# Designing a binder for an OsmC family peroxiredoxin

A strand edge offers backbone hydrogen bonds that water can also supply, while nonpolar side chains favor being covered. This site on a bacterial OsmC family peroxiredoxin presents both, with charged residues nearby, and an 83-residue minibinder has to accommodate them all. Every structure and binding effect described here is computed, not measured.

Target sequence: MERTRFWSSDSGRCETMAERYLTGEVKAHSTGLPGRHILSARQNHLIFDDTVGHGGPGEAINALELFLGGITGCATMMVERIARAENVPLKHVEVSMEATIDTEAKHPGPPVLASARMRFRMAGVPEDKARQMVEIYKRR

Starting binder: SEMRRLREELKEKLKKRGITVTEKAKISKNGNVEFTIDMKNDKKDDPLNNYIFRLAIILYMFSYFFDSPSFLRLLRSFIRFLS

This is the structural model for those sequences.
């Protein structure tokens, strides 16, 4: 059996395997207000909206931003976890993403992405520790 | 290093499909580190490339954080699909 590193199996390397499978669930549903949706996980809820340009309220993050948020969230957590495991005392970690949509592409599927950029910023570390972080990421 | 080799192979296969990946790292004198991954889809008018690009974003960017056997198998399968 194989445990995905995405959730828990690789965080901290626990040799005790009392629970072979851990399941996460996320639900997204409509709300009755056009273009307003709710995402739920366990007892946590957030709103996401279609943009005004797509006829929604535009008062919360949109679906693309939620997608990027999942990636940046995982990345931020993992940077902190790796730094802790390697004894690098990070003062600040920021991960950001941009994605560019081609709004004139005619395509029946999801919006056409022209580009994506992920940027990691680790601030306030001494230069020797900064070089250590770069070496860790080069190995990975 | 196996992940690094797989990432390089993935970059080569993606380039053949019009998807370029570039990376750079910058260390400032005050110790700030900035690592950037840029991905571009030059075949935006191909619907299949739109889906491939979305998967490539996930798999390439996660490859820096995950190295479990299941993730490696997924990455190898994606590379084979691109071949």
């Amino acid at each position: 059996m194989e445990r995905t590193r995405f959730w828990s199996s690789d965080s901290g390397r626990c040799e005790t395997m009392a629970e072979r499978y851990l399941t996460g669930e996320v639900k997204a549903h409509s709300t009755g207000l056009p273009g307003r949706h709710i995402l739920s996980a366990r007892q946590n809820h957030l709103i996401f909206d279609d943009t005004v340009g797509h006829g929604g309220p535009g008062e919360a993050i949109n679906a693309l931003e939620l997608f990027l948020g999942g990636i940046t969230g995982c990345a931020t957590m993992m940077v902190e976890r790796i730094a802790r495991a390697e004894n690098v005392p990070l003062k600040h970690v920021e991960v950001s993403m941009e994605a560019t949509i081609d709004t004139e592409a005619k395509h029946p599927g999801p919006p056409v992405l022209a580009s994506a950029r992920m940027r990691f910023r680790m601030a306030g570390v001494p230069e020797d520790k900064a070089r250590q972080m770069v070496e860790i990421y080069k190995r990975r | 290093s196996e992940m690094r080799r797989l990432r390089e192979e993935l970059k080569e296969k993606l380039k053949k499909r019009g998807i370029t990946v570039t990376e750079k790292a910058k260390i400032s004198k005050n110790g700030n580190v900035e690592f950037t991954i840029d991905m571009k889809n030059d075949k935006k008018d191909d619907p299949l490339n739109n889906y491939i690009f979305r998967l490539a974003i996930i798999l390439y960017m996660f490859s820096y954080f995950f190295d479990s056997p299941s993730f490696l198998r997924l990455l190898r399968s994606f590379i084979r699909f691109l071949s």

Each variant makes one substitution in the running best, initially the starting binder, and is compared with it.

## The strand edge and neighboring loops

Binder Val33 pairs its backbone with target Met122 and rests against Met122, Ala130 and Val134. Would changing valine 33 to asparagine be an upgrade?

Prediction: No, more of a wash. Backbone pairing survives, and an added hydrogen bond to Met122 may offset the reduced nonpolar contact.

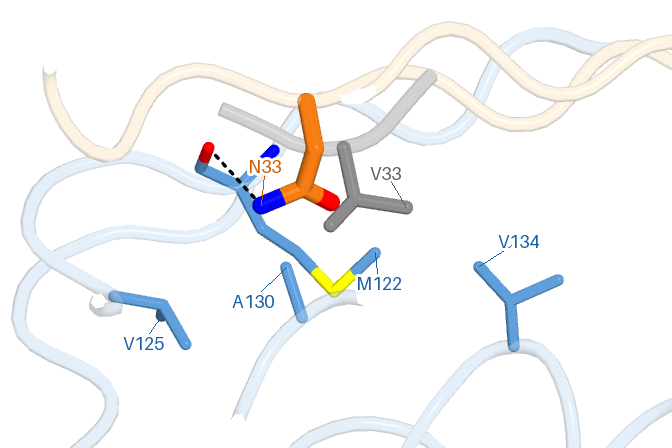
Valine 33 to asparagine near target Met122, Ala130 and Val134, with the old side chain gray, the new one orange and target residues blue. These views use one predicted model apiece and draw its polar contacts as dashes; some don't hold up in repeat predictions, and the text doesn't count them.

Binder Gly31, in a loop, only grazes the target around Met122. True or false: glycine 31 to proline strengthens binding?

Prediction: True, binding improves. The ring lies against target Arg121 and Met122, and may stiffen the loop leading into the paired strand. Pro31 is carried forward.

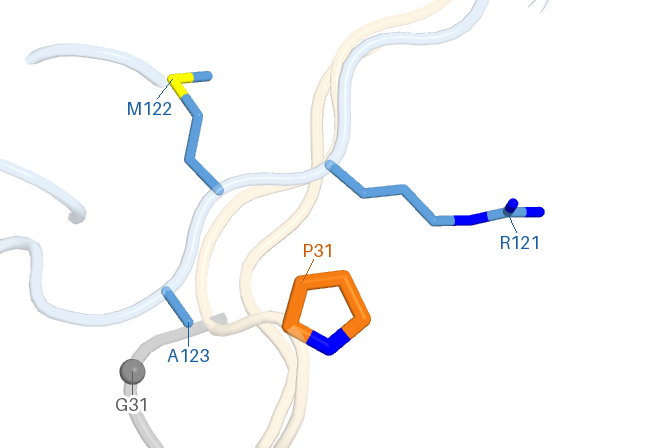
Glycine 31 to proline beside target Arg121, Met122 and Ala123, with the old binder overlaid on the new pose.

Binder Asn50, on the second helix, hydrogen-bonds to the backbone of target Pro110, Pro111 and Leu113 and touches Val112. Does asparagine 50 to histidine make a stronger partner?

Prediction: No, an equivalent one. The hydrogen bonds disappear, but contact with Pro110 and Val112 perhaps compensates.

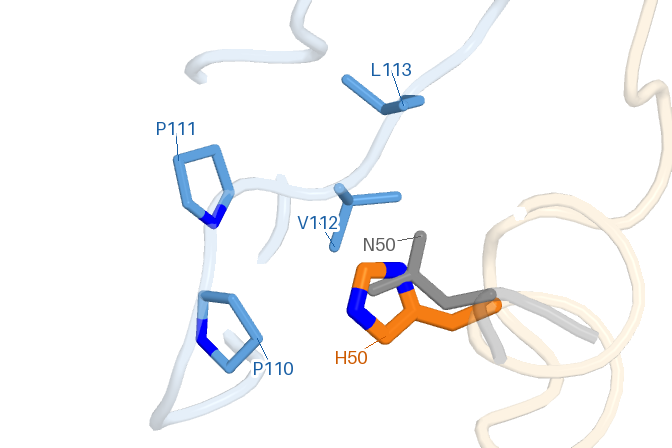
Asparagine 50 to histidine at target residues Pro110 through Leu113.

Binder Asn41 pairs its backbone with target Ala114. Which way does asparagine 41 to valine shift affinity?

Prediction: Neither way; affinity is likely unchanged. Valine adds contact with Ala114 and keeps the pairing, which may matter more than the side chain.

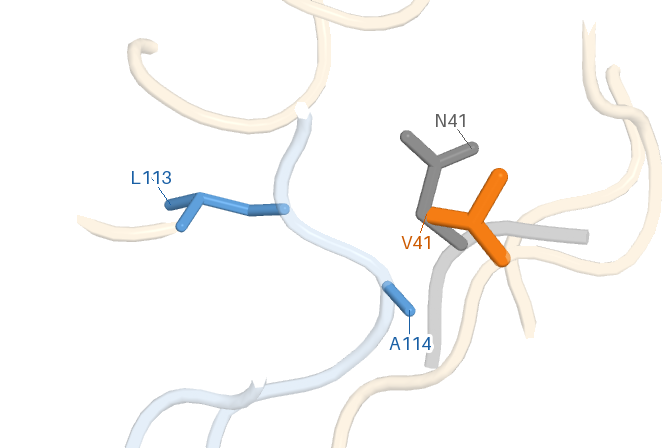
Asparagine 41 to valine beside target Leu113 and Ala114.

Binder Phe35 pairs with the backbone of target Phe120 and nestles against Phe120 and Tyr137. What impact does phenylalanine 35 to proline have on binding?

Prediction: Strongly negative. A backbone bond to Phe120 persists and target Met122 is contacted, but Tyr137 is lost. Proline lacks an amide hydrogen and probably distorts the strand.

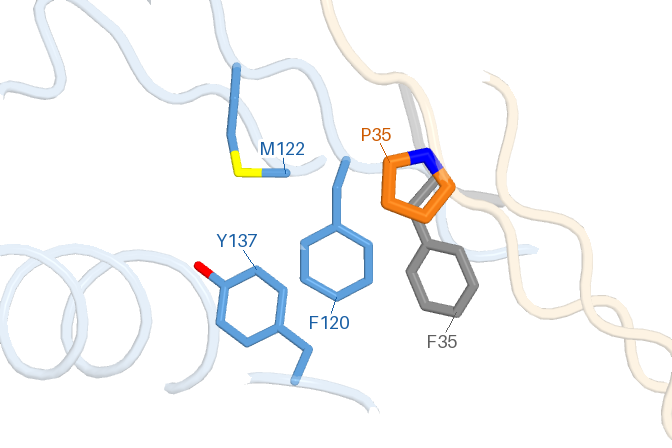
Phenylalanine 35 to proline among target Phe120, Met122 and Tyr137.

Binder Lys44, in a loop, forms a salt bridge with target Asp102 and touches Val112 and Ala114. Would skipping lysine 44 to proline mean missing a better binder?

Prediction: No, it binds about the same. Proline keeps only nonionic contact with Asp102, suggesting that the salt bridge contributes little.

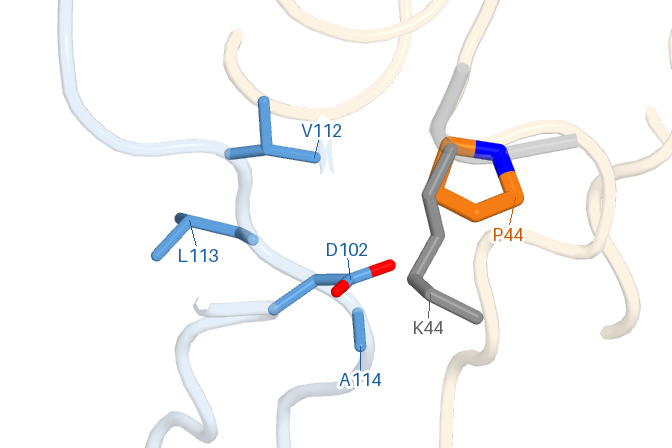
Lysine 44 to proline near target Asp102, Val112 and Ala114.

## The helices and the target's arginines

Binder Arg7, on the first helix, has no consistent target contact in the running best. Suppose we change arginine 7 to histidine: is that an upgrade?

Prediction: No, binding holds level. Histidine touches and hydrogen-bonds to target Arg140, but exposure to water may make that bond worth little.

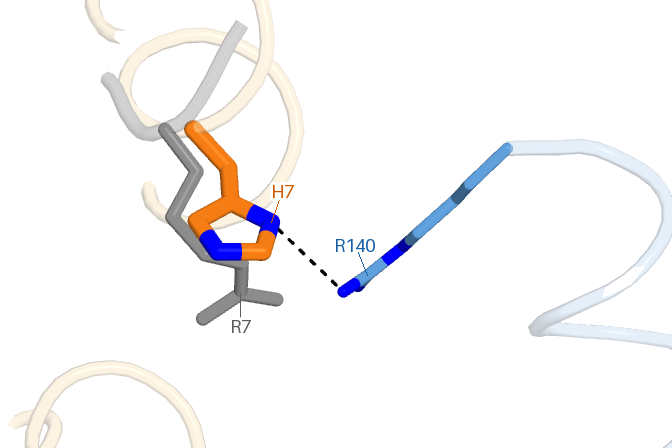
Arginine 7 to histidine beside target Arg140.

Binder Phe53, on the second helix, covers target Leu113, Ala114 and Ser115. True or false: phenylalanine 53 to asparagine strengthens binding?

Prediction: False; binding gets far weaker. The variant cannot be placed reliably on the target, so its contacts are unknown. A small polar group probably cannot replace the ring's broad nonpolar surface.

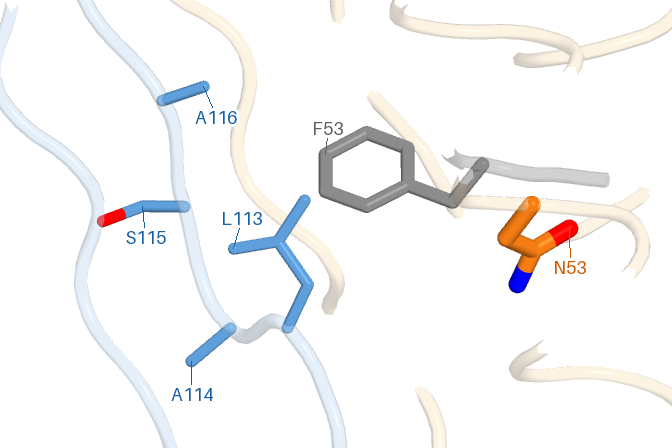
Phenylalanine 53 to asparagine, with target residues Leu113 through Ala116.

Binder Asp38, on the paired strand, forms a salt bridge with target Arg117. Does aspartate 38 to threonine outdo the running best?

Prediction: No, they bind comparably. Threonine hydrogen-bonds to Arg117 instead, so the charge appears dispensable.

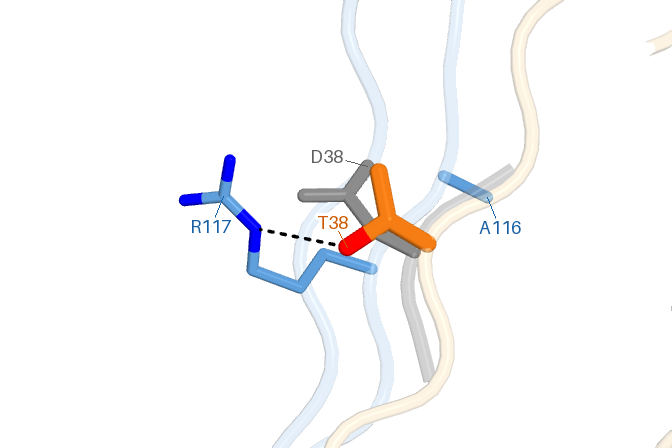
Aspartate 38 to threonine near target Ala116 and Arg117.

Binder Arg54, on the second helix, touches target Pro110 and Leu113 and hydrogen-bonds to the Pro111 backbone. In which direction does arginine 54 to tyrosine move affinity?

Prediction: Upward; affinity likely rises. Tyrosine retains those interactions and also reaches target Phe67. An aromatic ring with a polar tip plausibly suits this nonpolar patch better than a charge does. Tyr54 joins Pro31 in the running best.

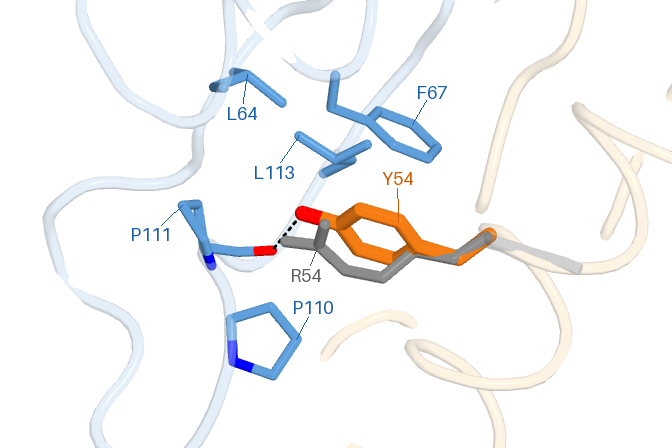
Arginine 54 to tyrosine among target Phe67, Pro110, Pro111 and Leu113.

Binder Arg4, on the first helix, leans against target Arg139 and Arg140. How does arginine 4 to lysine affect binding?

Prediction: Negligibly, most likely. Lysine touches only Arg140, but it preserves the positive charge, and the lost contact seems minor.

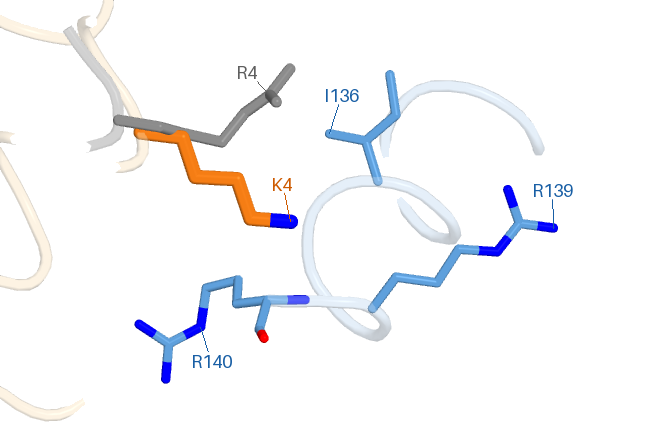
Arginine 4 to lysine near target Arg139 and Arg140.

Binder Ile58, on the second helix, contacts target Phe67. If we drop isoleucine 58 to threonine, do we miss a better binder?

Prediction: No, binding is similar. Threonine merely brushes target Phe67 and Ile71, suggesting that close contact here is optional.

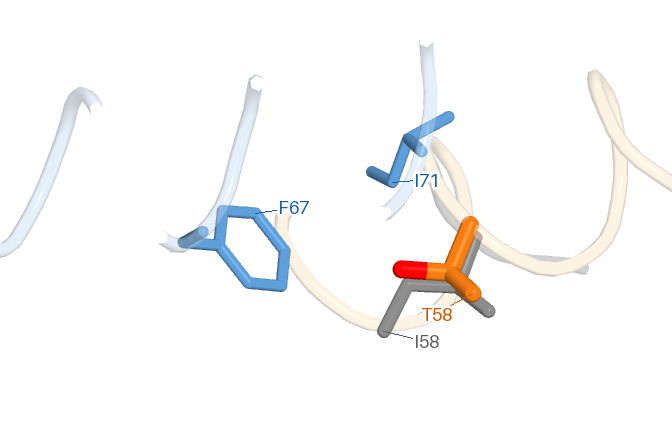
Isoleucine 58 to threonine facing target Phe67 and Ile71.

Binder Met61, further along that helix, sits against target Met97 and Met118. Would methionine 61 to phenylalanine be an upgrade?

Prediction: No, roughly a tie. The ring keeps Met118 and trades Met97 for target Ile71, Ala75 and Phe120, apparently exchanging one adequate nonpolar fit for another.

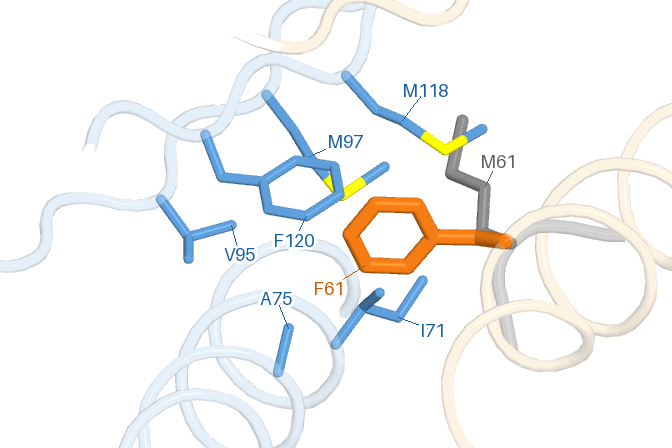
Methionine 61 to phenylalanine among target Ile71, Ala75, Met97, Met118 and Phe120.

## Both faces of the paired strand

Binder Ile37 pairs its backbone with target Met118. True or false: isoleucine 37 to lysine strengthens binding?

Prediction: False; binding is essentially unchanged. Pairing persists, while lysine runs along target Phe120 and hydrogen-bonds to Tyr137. These gains may balance the cost of partly burying a charge.

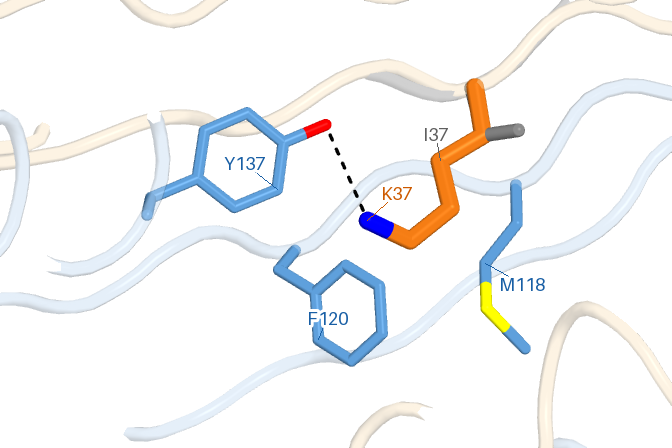
Isoleucine 37 to lysine near target Met118, Phe120 and Tyr137.

Binder Asp38 still has its salt bridge to target Arg117. Does aspartate 38 to methionine give the target a stronger partner?

Prediction: No, an equally strong one. Methionine lies along Arg117 without an ionic bond. As with threonine, another kind of contact seems to suffice.

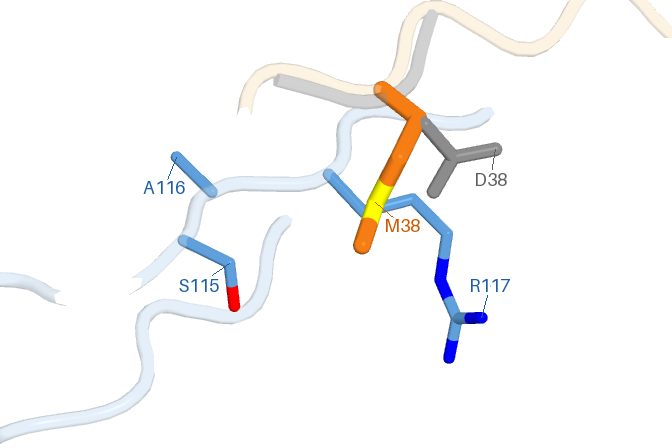
Aspartate 38 to methionine beside target Ser115, Ala116 and Arg117.

Binder Phe35 still pairs with target Phe120 and touches both it and Tyr137. Where does phenylalanine 35 to leucine take affinity?

Prediction: Neither up nor down. Leucine preserves these interactions, so aromaticity seems unnecessary. Proline's penalty more likely reflects backbone disruption or lost reach.

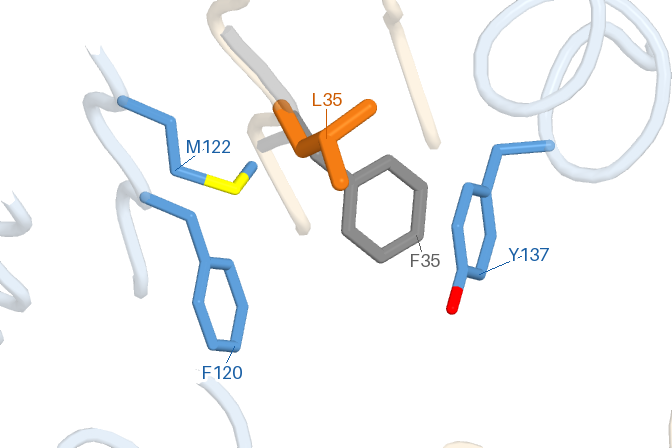
Phenylalanine 35 to leucine among target Phe120, Met122 and Tyr137.

## The rim and the interior

Binder Asp67, in the loop after the second helix, makes no lasting target contact. What is the impact of aspartate 67 to valine on binding?

Prediction: Positive, most likely. Valine makes no lasting contact either. Elsewhere, binder Ser1, Met3 and Arg7 engage target Arg139 or Arg140, while some other interactions vanish. The contacts offer no clear explanation, so the effect may be indirect. Val67 is carried forward.

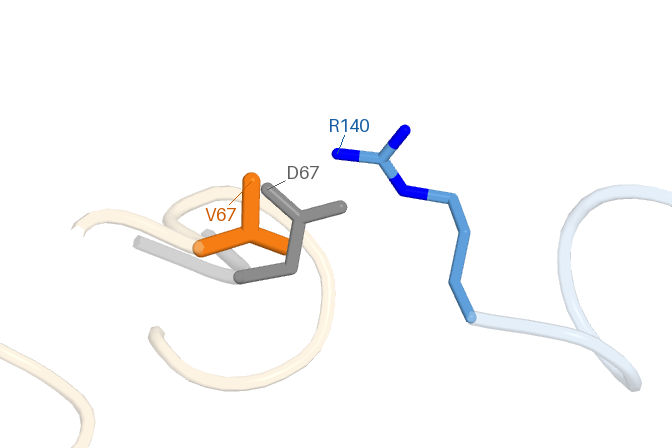
Aspartate 67 to valine, with target Arg140.

Binder Met39 pairs its backbone with target Ala116. Would leaving out methionine 39 to arginine mean missing a better binder?

Prediction: No, drop it; binding declines sharply. Arginine bonds to the backbone of target Leu113 and Ala114 instead, and binder Asn32 loses its contacts with target Ala123 and Gly124. The bulky charged group may push the strand out of register.

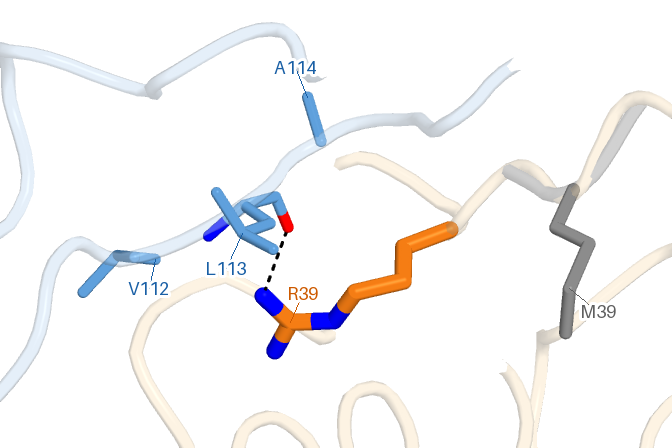
Methionine 39 to arginine near target Val112, Leu113 and Ala114, with the old binder overlaid on the new pose.

Binder Met61 still rests against target Met97 and Met118. Suppose we change methionine 61 to leucine: does binding benefit?

Prediction: No, it comes out even. Leucine keeps both contacts. Together with the phenylalanine variant, this suggests room for several nonpolar shapes.

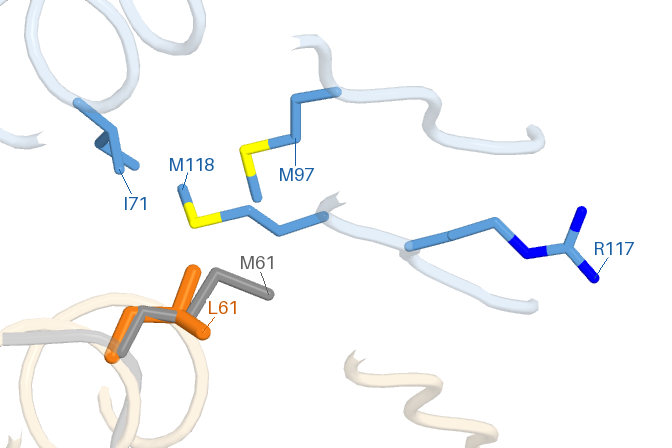
Methionine 61 to leucine among target Ile71, Met97 and Met118.

## What this target wants

The best design combines glycine 31 to proline, arginine 54 to tyrosine and aspartate 67 to valine. It has a confidently modelled interface and is predicted to bind far better than the starting binder.

Final binder: SEMRRLREELKEKLKKRGITVTEKAKISKNPNVEFTIDMKNDKKDDPLNNYIFYLAIILYMFSYFFVSPSFLRLLRSFIRFLS

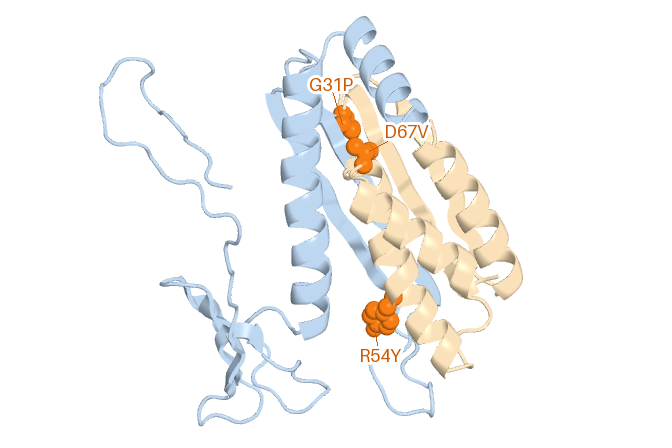
The final complex, with the target pale blue, the binder pale orange and the side chains that differ from the start shown as orange spheres.

The predictions favor a binder strand whose residues 33, 35, 37, 39 and 41 pair with target Met122, Phe120, Met118, Ala116 and Ala114, respectively. They favor proline at binder position 31, phenylalanine or leucine at 35, and keeping methionine at 39.

On the second helix, they favor Phe53 over target Leu113 and Ser115, Tyr54 reaching target Phe67 while bonding to Pro111, and a sizable nonpolar residue at 61. Binder Phe62, Phe65 and Phe66 cover the target helix around Ile71 to Met78, though no variant tests them. Valine is preferred to aspartate at binder position 67, for uncertain reasons.

The salt bridges from binder positions 38 and 44 appear individually replaceable, and extra contacts alone do not assure a predicted gain. The substitutions that the predictions warn against are proline at binder position 35, arginine at 39 and asparagine at 53.